User: The target is the FKBP-type PPIase domain of trigger factor from Polynucleobacter asymbioticus.

Target sequence: GDQVVIDFVGKLDGVEFAGGKAENFEFVLGEGRMLPEFEAAALGLKVGESKSFPLTFPADYHGKDVAGKTAEFTITVKSVNWAHMP

Starting minibinder: MRELIRRLERAIREVAREEFSSKEEALREARRRMREVLHAYEEEKGREVNAVEGLALARRMTREFLALINQ

In silico complex, binder last:
Amino acid sequence: GDQVVIDFVGKLDGVEFAGGKAENFEFVLGEGRMLPEFEAAALGLKVGESKSFPLTFPADYHGKDVAGKTAEFTITVKSVNWAHMP
Amino acid sequence: MRELIRRLERAIREVAREEFSSKEEALREARRRMREVLHAYEEEKGREVNAVEGLALARRMTREFLALINQ
Repeated sequence: GDQVVIDFVGKLDGVEFAGGKAENFEFVLGEGRMLPEFEAAALGLKVGESKSFPLTFPADYHGKDVAGKTAEFTITVKSVNWAHMP
Repeated sequence: MRELIRRLERAIREVAREEFSSKEEALREARRRMREVLHAYEEEKGREVNAVEGLALARRMTREFLALINQ
């Protein structure tokens, strides 16, 4: 699948939390290894566009600040690296 | 990150070979062991794995562990 590069920021009640922000984060579409929420959002965006969506962390998640909570994530697509398929 | 994935996969394979009275107990131990691996990895690197990577990895490792113990 195609590789996308995004920036993201996650917030709990409007406040950023540790580990919830990254720049130039890369992932591959269509492999099923990334969160479906991120894949779905990225597929609907052109380079330079942004989208926000909720993401719920399980109660036993390692990060204590977000465990059991729903954060609002905003992603911005920075680039797409197209994979050539036969 | 590939090192972290390898360490997590090793941990869940080790737990899958252990004996438990239920699948629920097995999963609880696998999650505990994975948290230990993640904590150790973050201490070694001096930084935290970001929340998106961490959640994606947690979902993946749980799925892989359940597949191992349902064989």

All structures and binding outcomes here are computed predictions, not measurements.

What does the first step, Leu55Val/Ala56Ile in the binder, do?

Advisor: The predicted effect is neutral, so the starting design remains the baseline. In helix 3, the shorter Val55 loses touch with the target's own Leu55, while Ile56 reaches target Met34 as well as Leu35. The hydrophobic loss and gain may cancel.

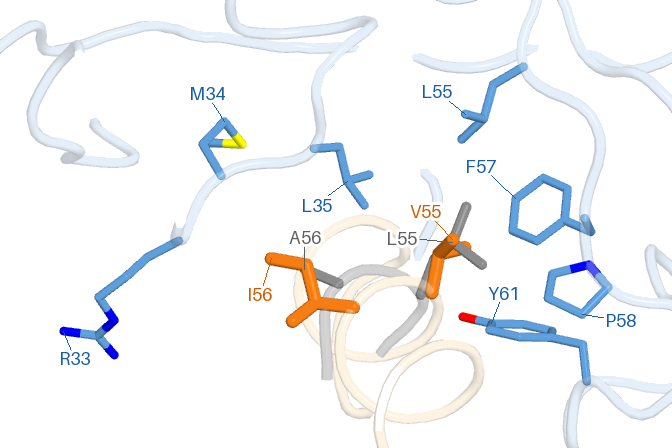
Leu55Val/Ala56Ile near target Met34, Leu35, Leu55 and Tyr61, with old side chains gray, new ones orange and target residues blue. These views use one predicted model apiece and draw its polar contacts as dashes; only those that persist from model to model count as bonds in the text.

User: What about Asn50Phe/Val52Asp?

Advisor: The predicted effect is strongly negative. In the baseline, loop residue Asn50 touches target Phe8, and Val52 in helix 3 nestles among target Phe8, Phe25, Met34, Phe38 and Phe73. The variant cannot be placed reliably. Burying a charged aspartate there is a plausible cause, though the bulky Phe50 may contribute.

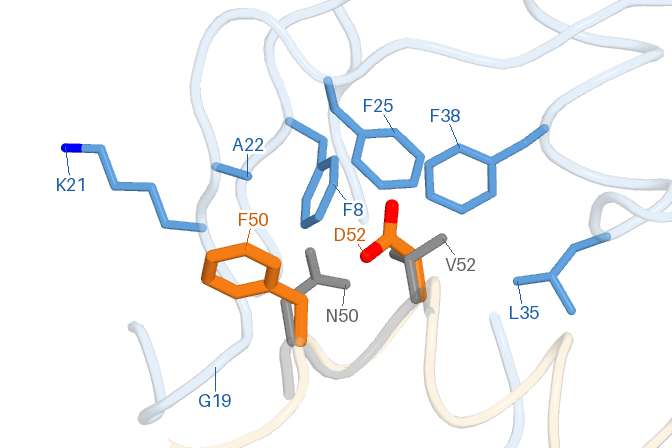
Asn50Phe/Val52Asp overlaid on the baseline pose, near target Phe8, Phe25, Leu35 and Phe38.

User: And Asn50Leu/Ala51Ile?

Advisor: This pair has a negative predicted effect, and its position on the target is uncertain. The baseline's Ala51, in helix 3, touches target Phe57 and hydrogen-bonds through its backbone to target Gly19 and Tyr61. Isoleucine may crowd that close approach, or the loss of polar Asn50 may matter.

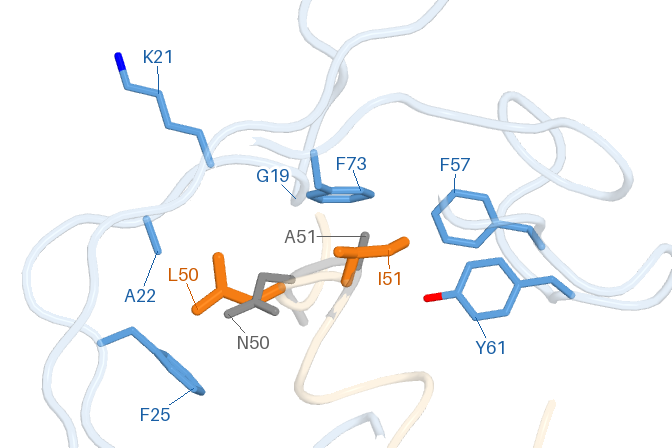
Asn50Leu/Ala51Ile with target Gly19, Lys21, Phe57 and Tyr61.

User: How does Glu48Lys/Glu53Arg fare?

Advisor: Its predicted effect is positive, and it becomes the baseline. Loop residue Glu48 only grazes target Ala18, whereas Lys48 forms a salt bridge with target Asp65. In helix 3, Arg53 keeps the glutamate's contact with target Phe25. Binder Asn50 also gains hydrogen bonds to the target backbone at Gly19 and Lys21, and binder Arg35 meets target Asp60. The new charge pairing may help, but neither replacement is tested alone.

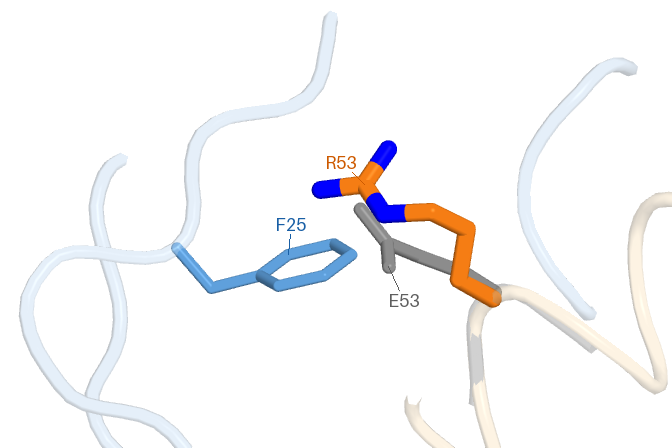
Glu53Arg beside target Phe25.

User: What happens with Leu55Val on its own?

Advisor: The predicted effect is negative, so leucine stays. Valine still touches target Leu35, Phe57, Pro58 and Tyr61 but falls short of target Leu55, suggesting that this hydrophobic patch needs leucine's reach. Ile56 may have masked that cost in the first step.

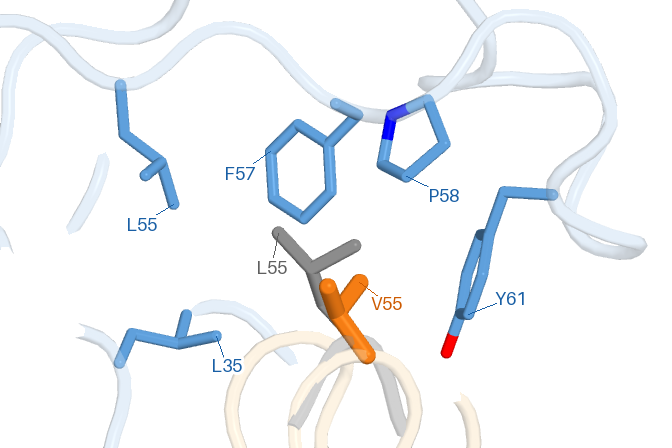
Leu55Val among target Leu35, Leu55, Phe57, Pro58 and Tyr61.

User: And Ala56Met?

Advisor: Here the predicted effect is positive, and Met56 joins the baseline. Alanine touches only target Leu35, while methionine extends to Phe25 and Met34 too. Its long, flexible side chain probably covers more hydrophobic surface, even though binder Val52 gives up its contact with target Met34.

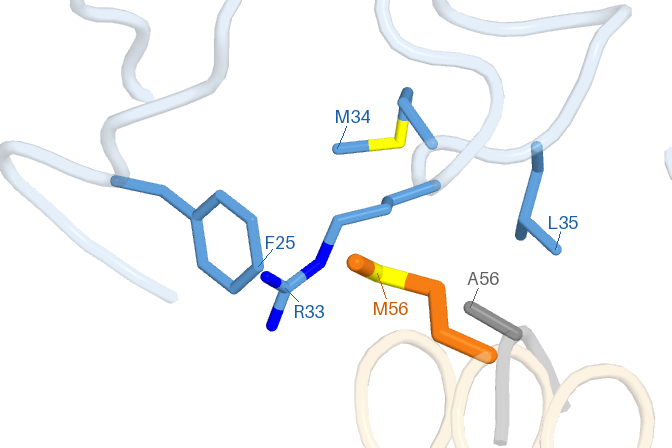
Ala56Met with target Phe25, Arg33, Met34 and Leu35.

User: What does Ala58Met do?

Advisor: The predicted effect is neutral, and the baseline stands. Alanine at this helix 3 position has no lasting contact with the target, while methionine reaches target Tyr61. An added contact does not necessarily improve predicted binding.

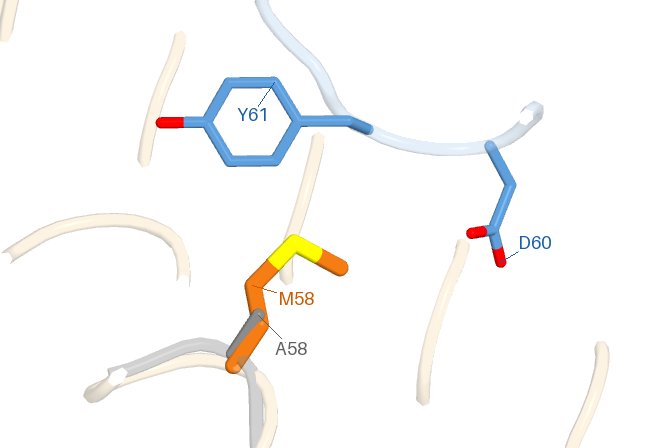
Ala58Met near target Asp60 and Tyr61.

User: How about Leu38Met?

Advisor: This replacement has a positive predicted effect and is carried forward. Both side chains lie against target His62 from helix 2. Binder Glu42 now rests against that histidine too, while binder His39 loses a hydrogen bond to its backbone. Unbranched methionine may fit more easily, but the contacts do not clearly explain the gain.

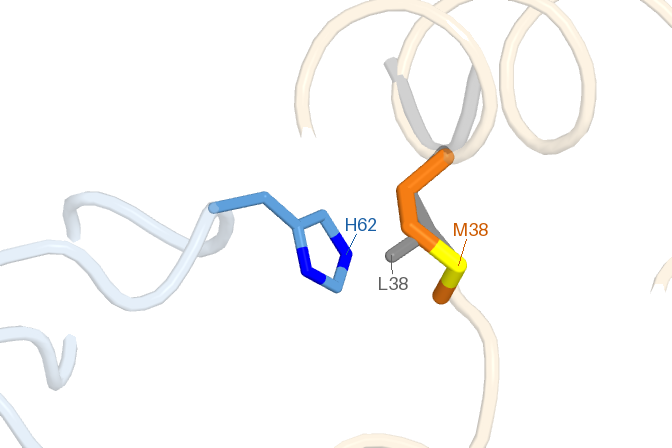
Leu38Met beside target His62.

User: What comes of Leu27Val/His39Asn?

Advisor: The pair is neutral in its predicted effect and is not kept. Both positions are in helix 2. Residue 27 makes no persistent target contact before or after, and Asn39 touches target His62 as the histidine does.

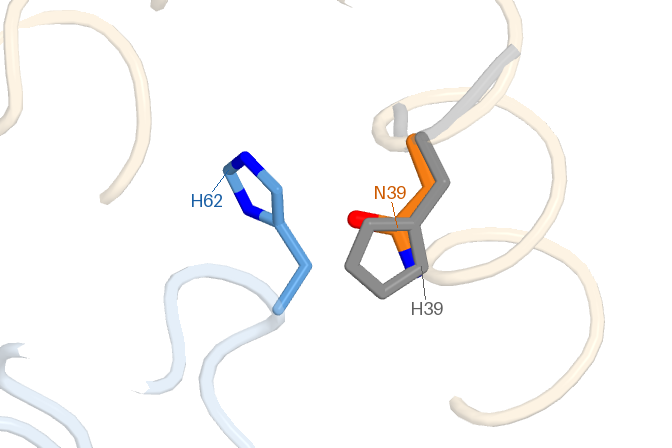
His39Asn beside target His62.

User: And Arg35Lys/Glu42Asp?

Advisor: The predicted effect is strongly negative, although both helix 2 replacements preserve charge. Arg35 lies against target Asp60 and His62 and forms a salt bridge with Asp60, whereas lysine keeps only the His62 contact. The shorter Asp42 still hydrogen-bonds to target His62 but no longer rests against it. Side-chain reach and shape seem to matter, though the loss cannot be assigned to either replacement.

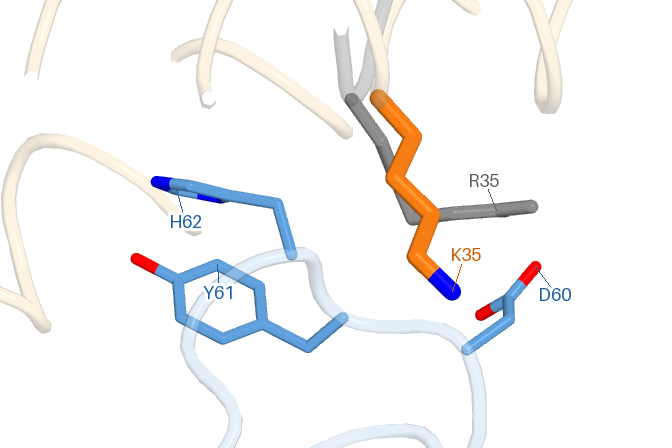
Arg35Lys with target Asp60, Tyr61 and His62.

User: What about Arg35Ala/Gly54Ala?

Advisor: The predicted effect is neutral, leaving the baseline unchanged. Ala35 loses target Asp60, while Ala54 in helix 3 settles against target Tyr61, which glycine only brushes. Binder Lys48 also loses its salt bridge, and Ala51 its hydrogen bond to target Tyr61, while binder Val52 regains target Met34. These shifts may balance out.

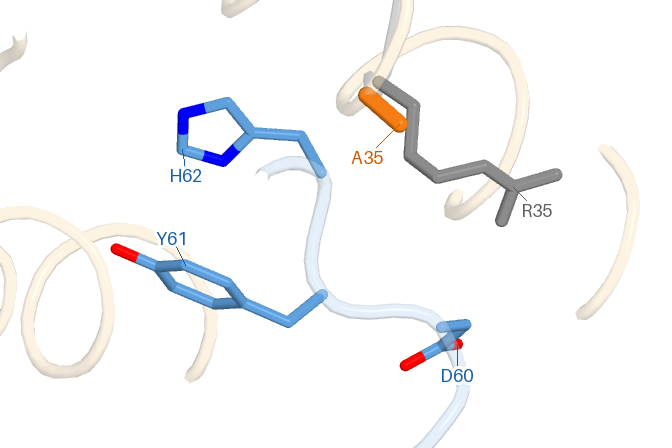
Arg35Ala, from the paired replacement, with target Asp60, Tyr61 and His62.

User: And Arg35Ala alone?

Advisor: By itself it has a negative predicted effect, so arginine stays. Alanine still touches target His62, but losing the salt bridge to target Asp60 is the likely cost. Comparison with the previous step suggests that Gly54Ala compensates there, perhaps through its methyl group meeting target Tyr61.

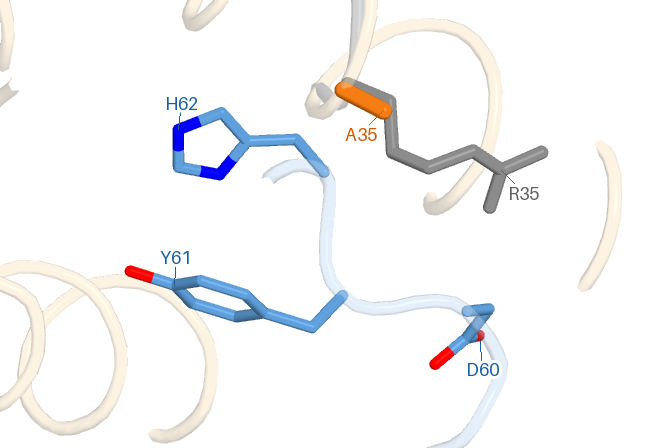
Arg35Ala near target Asp60, Tyr61 and His62.

User: What does Leu27Val do by itself?

Advisor: Its predicted effect is neutral, and it is set aside. Neither side chain engages the target steadily, which probably explains why shortening it matters so little.

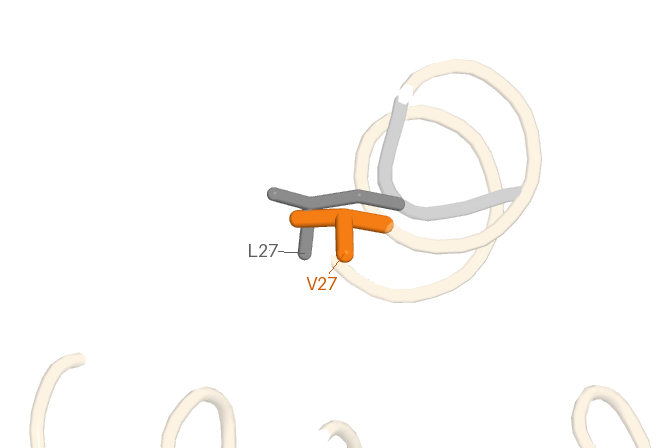
Leu27Val, with no target residue near enough to draw.

User: And His39Asn by itself?

Advisor: The predicted effect is again neutral, so His39 remains. Asparagine preserves the contact with target His62, suggesting that a smaller polar side chain serves about equally well.

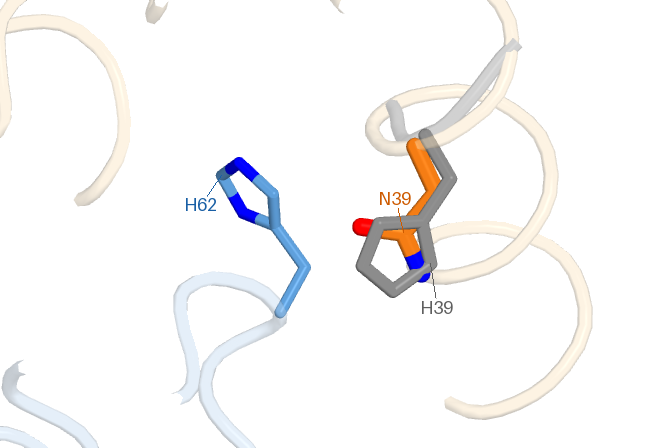
His39Asn next to target His62.

User: How does Arg53Ile fare?

Advisor: With a neutral predicted effect, it leaves the baseline in place. Isoleucine leans on target Phe25 as arginine does. Since glutamate also makes this contact in the starting design, it probably depends on side-chain carbons more than on charge.

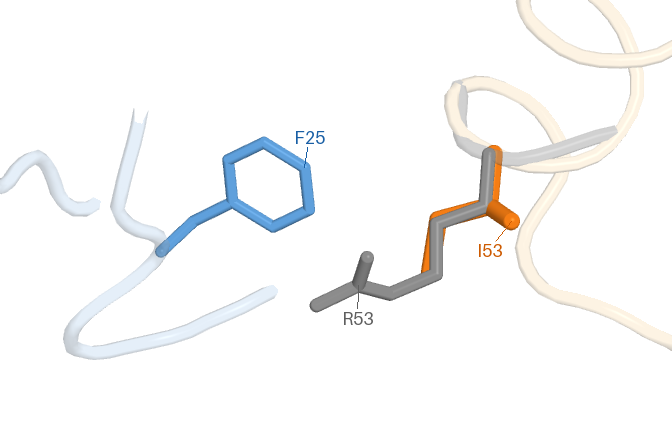
Arg53Ile beside target Phe25.

User: What about Glu19Arg/His39Asn?

Advisor: The predicted effect is neutral, and neither is adopted. The charge reversal falls on a binder loop residue with no stable target contact in either form, and Asn39 again touches target His62. Binder Lys48 and Val52 pick up contacts with target Ala18 and Leu35, respectively, without evident benefit.

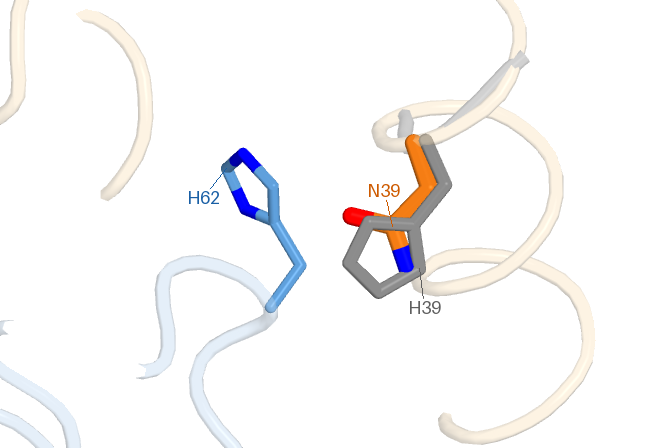
His39Asn with target His62.

User: Which design is best overall?

Advisor: The one carrying Leu38Met/Glu48Lys/Glu53Arg/Ala56Met. Relative to the start, the predicted effect is strongly positive, and the interface is modeled with confidence.

Final sequence: MRELIRRLERAIREVAREEFSSKEEALREARRRMREVMHAYEEEKGRKVNAVRGLMLARRMTREFLALINQ

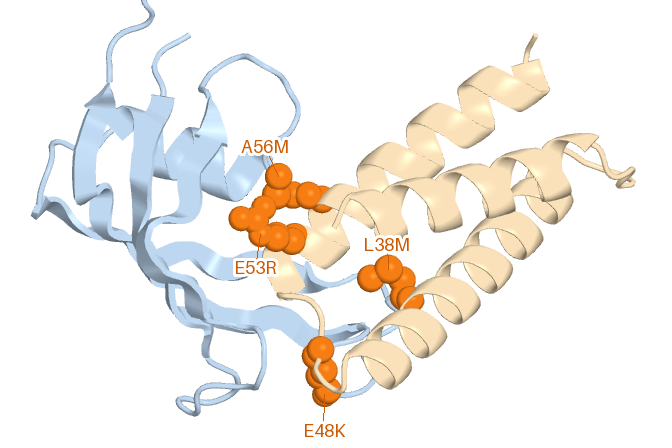
The whole final complex, with the target pale blue, the binder pale orange and side chains that differ from the start as orange spheres.

User: What does this target want from a binder?

Advisor: The predictions favor a hydrophobic face on helix 3. Binder Val52 sits among target Phe8, Phe38 and Phe73, binder Leu55 reaches the target's Leu55, and the long Met56 covers target Phe25, Met34 and Leu35. Beside them, the binder's small Ala51 and polar Asn50 hydrogen-bond to the target backbone, and Lys48 pairs with target Asp65.

On helix 2, they favor arginine at 35 for target Asp60, with methionine at 38 and glutamate at 42 against target His62. Binder positions 19, 27, 39, 53 and 58 tolerate the replacements tried.

The predictions argue against shortening binder Leu55 or removing Arg35 without compensation, and against assuming that same-charge swaps at 35 and 42 are harmless. They also disfavor added bulk at 50 and 51 or a charge at 52, though that evidence comes only from paired replacements.